A nanobody against a RelE/ParE family toxin

The starting design is a 120-residue nanobody that sits side-on against its target, a type II toxin-antitoxin system RelE/ParE family toxin from Stomatobaculum longum. Every structure and effect described here is computed, and none has been checked by experiment.

Target sequence: MNQLHFSPSAQQDLLKIKQYIEEELRNPTAAESTVQRILQSLHILKQYAQAGTPLATLTAVKTDYRFITGGNYMSFYRIRQTDIYIDRILYSHRDYLRTLLQPAPSADNSDDEAETFH

Starting design: EVQLVESGGGLVQPGGSLRLSCAASGFTFSEYYMAWFRQAPGKEREFVAESTRRGRTNYGASVVGRFTMSRDDSKNTVYLQMNSLRAEDTAVYYCAASRRRGSQDSYEYWGQGTLVTVSS

This is the structural model for those sequences.
């Protein structure tokens, strides 16, 4: 079984999605169901790491990201052996390539930065 | 001798909060990845959270949005802040340490665990 790892950015993305639906759309039930739909869409990765679509099918930019769609949201992840790193959860009609592939502000912080796309 | 000692477990009502601590000794703390795992009765051990050597964190799907991990290198200690607790969070929580990032198989050292019970 593969292990899912949500980054701080992915955690923040999920909280912002929940907050938006709860507060701007005034719909706490839909907020919870949207979060659960996103998390449920990633469940298959525990068994099949390559189930998501390679991002390279959508862009000329060289990348090892894959994504899975849950409702109107795309969850972007990378595979490291049996570990699945979910880096971002972004609205599907947003400029997610710019958000996902931009350089990290403090890129020289740890060994883990070497595992991130440039 | 390497030791990881968890503390802070207990009984809490659904929706409540707890903060777990893990004090580490016997290795150079700043060179190790630290993690929290949990095991409920009759279930496999499950990833909860990890911290890189520089303090970047990652979370498991079952806790993302509710739990926050931090580390304090000056005290050789990691913490797990658990909010919005649910009955399914009931488990023994284990602290673990490794020179390498990864799944539970990559973790070299394990604590004895602290029990968290979430019940009405």
């Amino acid at each position: 079984m593969n292990q899912l790892h949500f980054s701080p950015s992915a955690q923040q993305d999920l909280l912002k999605i929940k907050q938006y639906i709860e507060e701007e759309l005034r719909n706490p039930t839909a907020a919870e169901s949207t979060v659960q739909r996103i998390l449920q869409s990633l469940h298959i990765l525990k068994q099949y790491a390559q189930a998501g679509t390679p991002l390279a099918t959508l862009t000329a930019v060289k990348t090892d990201y894959r994504f899975i769609t849950g409702g109107n949201y795309m969850s972007f992840y990378r595979i490291r052996q049996t570990d699945i790193y979910i880096d971002r959860i972004l609205y599907s009609h947003r400029d997610y390539l710019r958000t996902l592939l931009q350089p990290a502000p403090s890129a020289d912080n740890s060994d883990d930065e070497a595992e991130t796309f440039h | 001798e390497v030791q990881l000692v968890e503390s802070g477990g207990g009984l809490v009502q659904p929706g409540g909060s707890l903060r777990l601590s893990c004090a580490a000794s016997g290795f150079t703390f700043s060179e190790y990845y630290m993690a929290w795992f949990r095991q409920a009765p009759g279930k496999e051990r499950e990833f909860v959270a990890e911290s890189t050597r520089r303090g970047r964190t990652n979370y498991g799907a079952s806790v993302v949005g509710r739990f926050t991990m931090s580390r304090d290198d000056s005290k050789n200690t990691v913490y797990l802040q658990m909010n919005s607790l649910r009955a399914e969070d009931t488990a023994v929580y284990y602290c673990a340490a490794s020179r390498r990032r990864g799944s539970q198989d990559s973790y070299e050292y394990w604590g004895q665990g602290t029990l968290v019970t979430v019940s009405s």

Residues are numbered sequentially along each chain, without an antibody numbering scheme. The binder's CDR2 runs beside the target's first strand, with Y59 bonding backbone to backbone with target F6, while framework residues F47, A61 and V64 cover the target's Q3, H5, F6, Q11 and L14. CDR3 reaches target D83 and Y85, and residues from CDR1 and CDR2 meet the acidic tail at D111 to E113. This design is our first baseline, the best so far against which each variant is compared.

Swapping in S103V is predicted to leave the nanobody a weaker binder. In CDR3, S103 makes a backbone hydrogen bond to target D83, and with valine there is no reliable bound pose. Valine has the same backbone groups, so any effect on that bond is probably indirect.

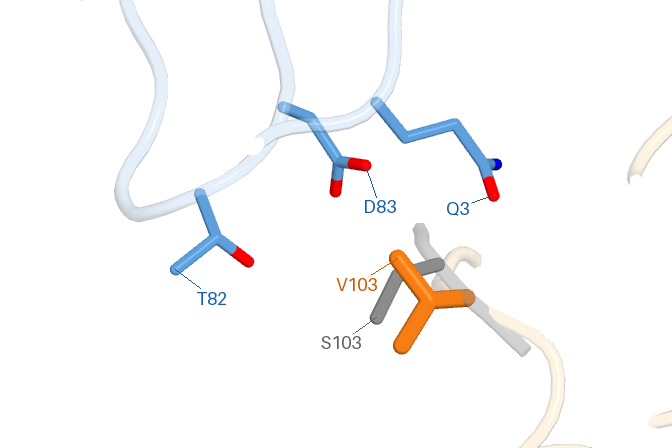
S103V beside target Q3, T82 and D83, with the old side chain gray, the new one orange and target residues blue. Each close-up shows one of several predicted models, with close polar atoms joined by dashes; only those that persist from model to model count as bonds in the text.

Introduced into the baseline, D105N produces no net change in predicted binding. Neither side chain at this CDR3 position holds a lasting contact with the target, so the charge may matter little. A salt bridge appears between binder R56 and target D111, without evident benefit.

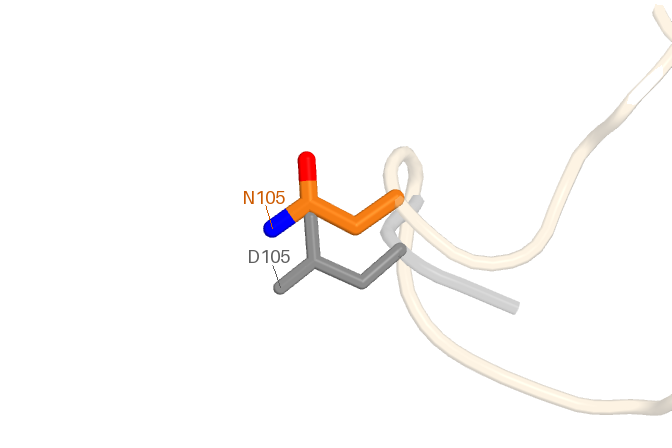
D105N, with no target residue near enough to draw.

Modelling S103Y suggests much poorer binding. The serine's backbone bond to target D83 gives way to an uncertain placement of the whole binder. A large aromatic ring may be hard to accommodate here.

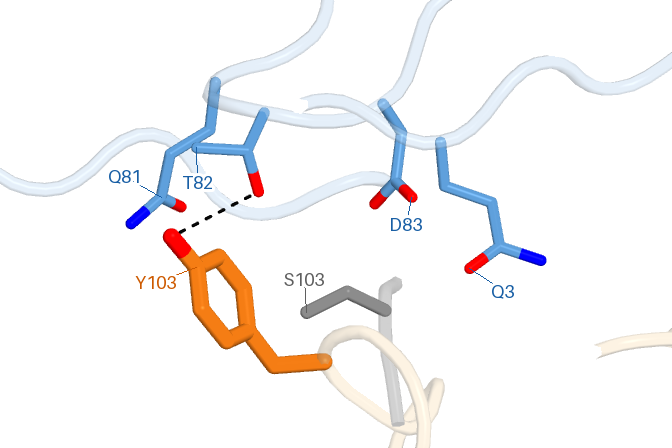
S103Y beside target Q3, Q81, T82 and D83.

Swapping in Q104M is expected to give an equally good binder. Glutamine and methionine both just graze target Q3 from CDR3. Binder Y33 loses its hydrogen bond to target D112, apparently at little cost.

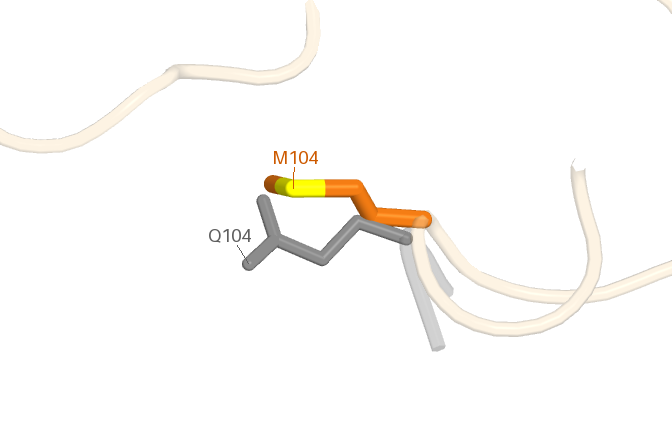
Q104M, with no target residue within drawing range.

S103T produces a predicted loss in binding. Threonine keeps a hydroxyl, yet the pose in which serine bonds to target D83 can no longer be modelled with confidence. In this baseline, even an added methyl group seems unwelcome.

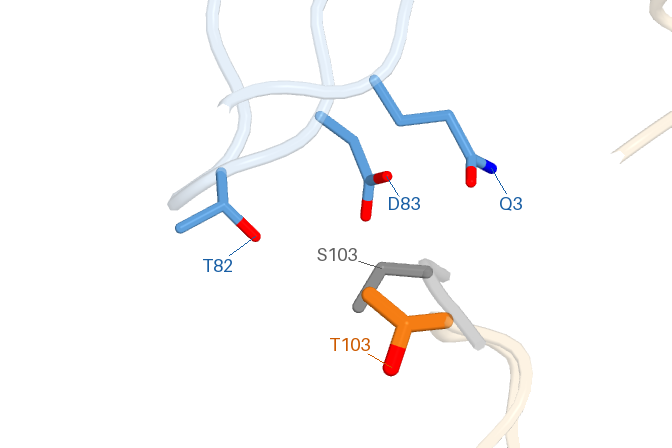
S103T beside target Q3, T82 and D83.

Modelling N58T suggests much better binding. In CDR2, asparagine rests against target H5, F6 and Y85. Threonine stays against H5 and Y85 and hydrogen-bonds to H5, while binder E50 gives up its own bond to that histidine. Threonine favors extended backbones, so it plausibly suits this stretch while placing a hydroxyl where the histidine can use it. N58T joins the baseline.

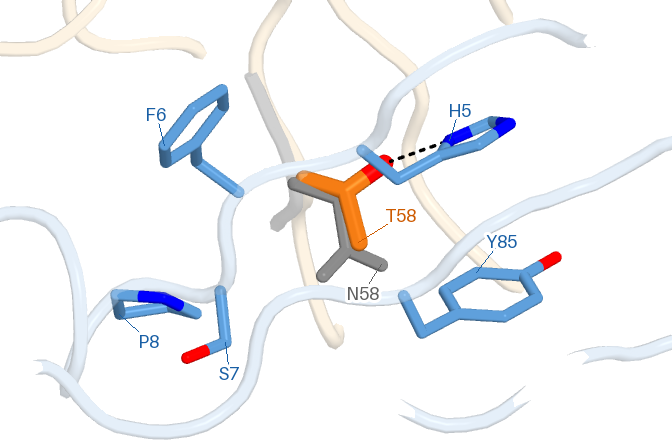
N58T among target H5, F6, S7, P8 and Y85.

Swapping in R53K/Y59R is predicted to make a far weaker binder. In the current baseline, binder R53 forms a salt bridge with target D112, and Y59 pairs with the backbone of target F6 and leans on Q11. The variant has no dependable pose. Shortening one charged side chain or adding another beside the strand could be responsible, and we cannot separate the two.

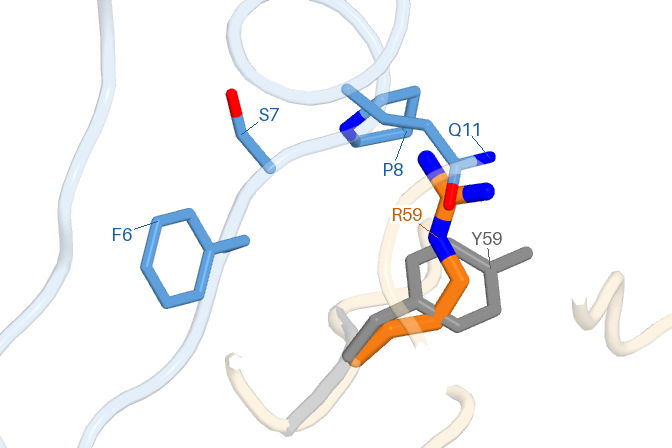
Y59R, laid onto the earlier design's pose, beside target F6, S7, P8 and Q11.

Introduced into the baseline, T57A leaves computed binding about where it was. This CDR2 threonine only brushes target F6, S7 and P8, and alanine still brushes F6 and P8. Elsewhere, binder R101 settles against target E113 but also nears the positive R80, changes that may offset each other.

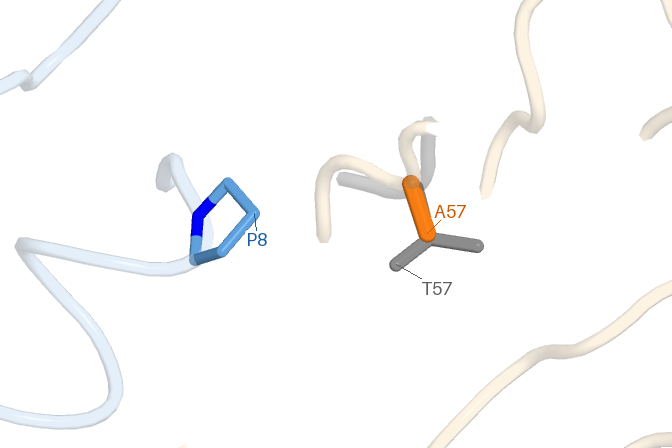
T57A beside target P8.

Modelling Y59V suggests better binding. Valine keeps both the backbone bond to target F6 and the contact with Q11, so the ring is dispensable. Binder R56 now lies against target P8 and binder V64 reaches target L39, although binder G65 loses its backbone bond to Q11. A smaller side chain may let the surfaces settle together more closely. Y59V is carried forward.

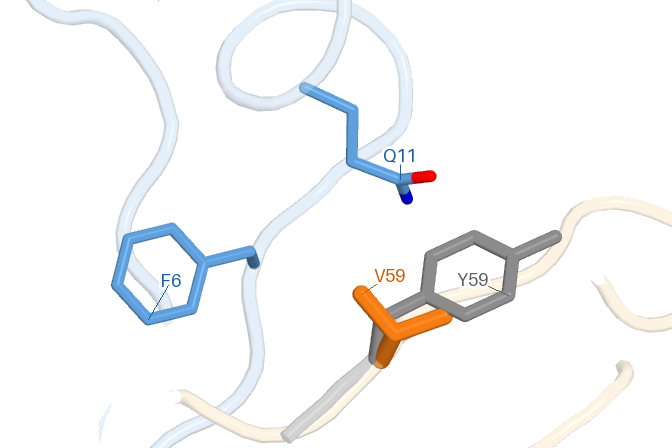
Y59V beside target F6 and Q11.

Swapping in Q104T is expected to leave binding much the same. Like methionine before it, threonine makes only glancing contact with target Q3. A new salt bridge from binder R54 to target D111 brings no clear gain.

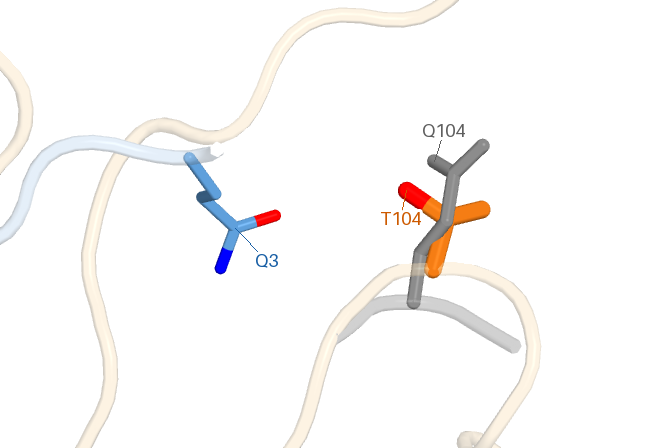
Q104T beside target Q3.

V59L produces no net change in predicted binding. Leucine preserves the backbone bond to target F6 and the packing against Q11. Since it matches valine, modest size and nonpolar character seem more relevant than where the side chain branches. The baseline keeps valine.

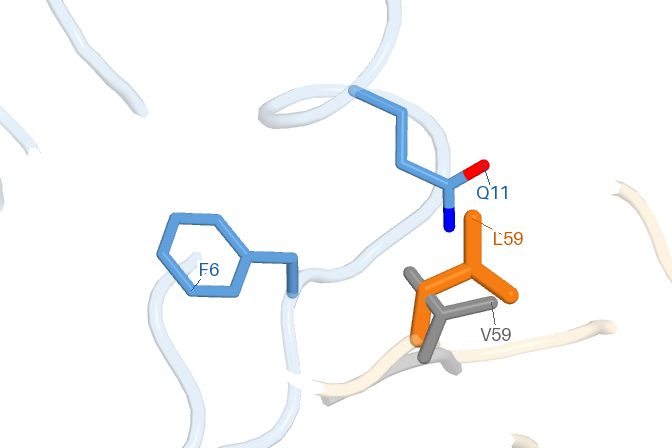
V59L beside target F6 and Q11.

Modelling T57A/S103V suggests better binding. Where binder T57 only skimmed the target, A57 makes a backbone hydrogen bond to Q11. Binder V103 gives up the serine's bond to target D83 and scarcely reaches Q81. On earlier baselines, T57A alone was neutral and S103V alone was unfavorable, so the gain may depend on their combination or on the swaps adopted since. Both enter the baseline.

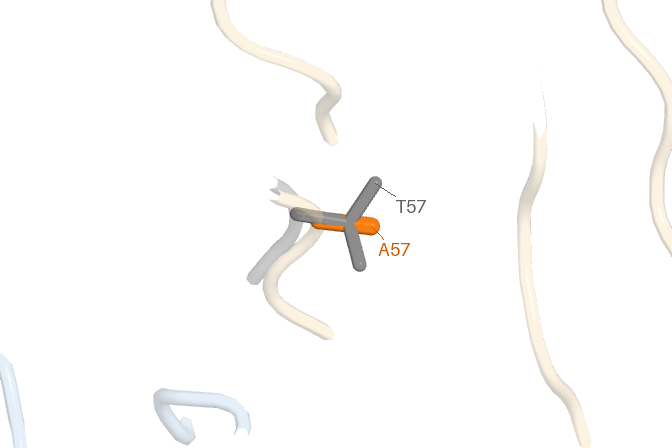
T57A, with no target residue close enough to show.

Swapping in Y33N/G102W is predicted to weaken binding. In CDR1, Y33 rests on target E113, and the shorter asparagine holds no regular contact. In CDR3, tryptophan spreads over target R80, Q81, Y85 and D112, but the glycine's backbone bond to Q81 is gone. Either loss could outweigh the added packing, and the baseline stands.

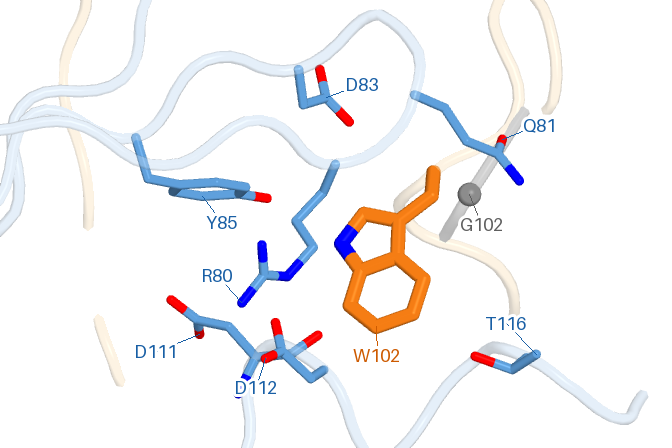
G102W among target R80, Q81, D83, Y85, D111, D112 and T116.

Introduced into the baseline, R54E/V103I produces a loss in computed binding. Binder R54 lightly touches target D112, whereas glutamate has no consistent partner. Isoleucine trades valine's faint contact with target Q81 for faint ones with T82 and D83. Repulsion between glutamate and the acidic tail is plausible, but neither swap is tested alone.

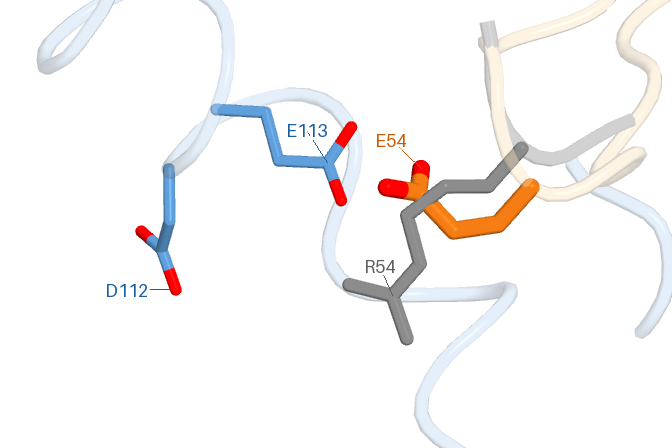
R54E beside target D112 and E113.

Modelling R56Y suggests much poorer binding. In CDR2, arginine lies on target P8, close to the like charge of R78. Tyrosine hydrogen-bonds to target R78 and D87 and presses against H5, F6, S7, Y85 and D87, but the whole binder shifts. Binder A57 now pairs with the backbone of F6, and binder T68 meets target Q11 and L15. Meanwhile binder F47 leaves target Q3 and H5, and binder E50 also leaves H5. The attractive local contacts seem to cost the wider fit.

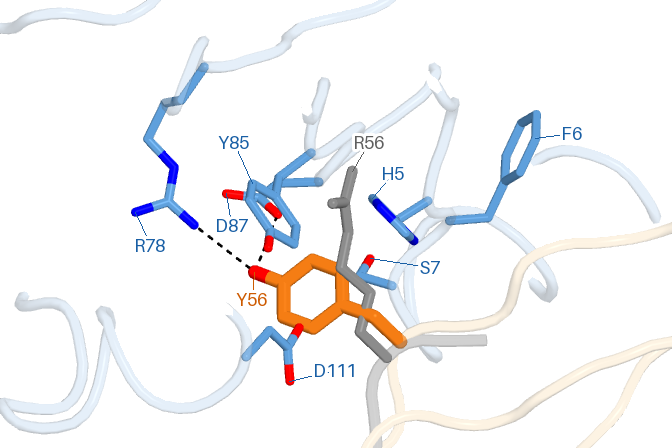
R56Y, with the old binder laid onto the new pose, among target H5, F6, S7, R78, Y85, D87 and D111.

Swapping in R54W/R56I is predicted to leave a far weaker binder. The baseline's light touch from R54 on target D112 and the packing of R56 on target P8 give way to no trustworthy pose at all. Replacing both arginines with hydrophobic residues may suit the acidic tail poorly, though we cannot apportion the effect.

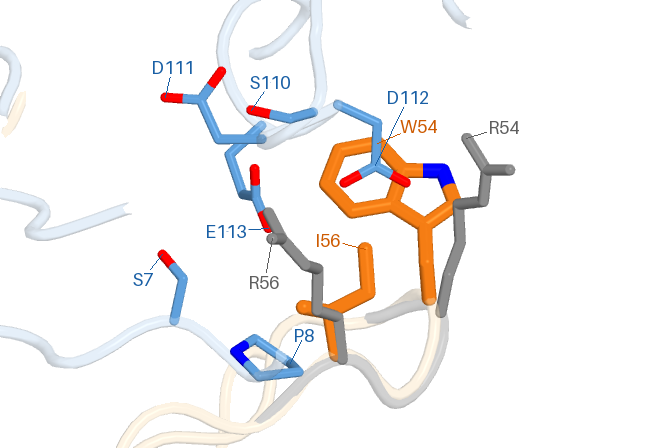
R54W/R56I, laid onto the earlier design's pose, near target S7, P8, S110, D111, D112 and E113.

The best design overall carries T57A/N58T/Y59V/S103V. It has a confidently modelled interface and is predicted to bind far better than the starting design.

Final design: EVQLVESGGGLVQPGGSLRLSCAASGFTFSEYYMAWFRQAPGKEREFVAESTRRGRATVGASVVGRFTMSRDDSKNTVYLQMNSLRAEDTAVYYCAASRRRGVQDSYEYWGQGTLVTVSS

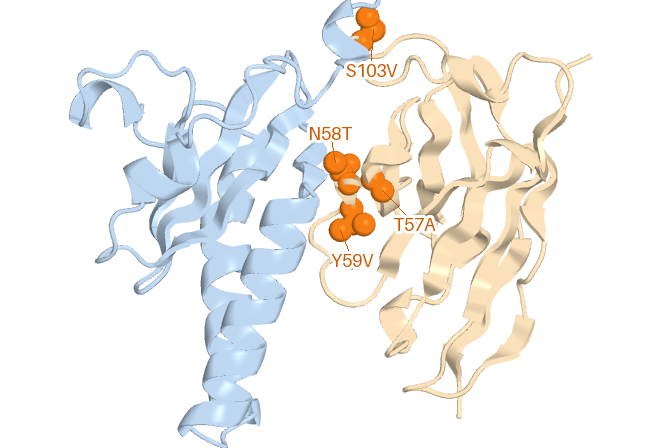
The whole final complex, with the target pale blue, the binder pale orange and side chains that differ from the start as orange spheres.

Against this target, the predictions favor a close fit along the first strand and the helix after it. Binder position 58 does best with threonine, bonding to target H5 and packing against F6 and Y85. Position 59 suits valine or leucine, with its backbone paired to target F6, and alanine at 57 offers a backbone bond to Q11. The framework completes this surface, with F47 on target Q3 and H5, and A61 and V64 around F6.

Around that core, the predictions favor keeping binder R56 against target P8 and, less certainly, retaining Y33, R53, R54 and G102, which were changed only in pairs. In the final CDR3, R101 forms a salt bridge with target D83 and G102 bonds to Q81. Position 103 depends on context, accepting valine in the later design with T57A, while 104 and 105 are indifferent to the swaps tried. Bulky aromatics at 56 or 103 look best avoided, as does adding contacts at the expense of the framework's hold on the first strand.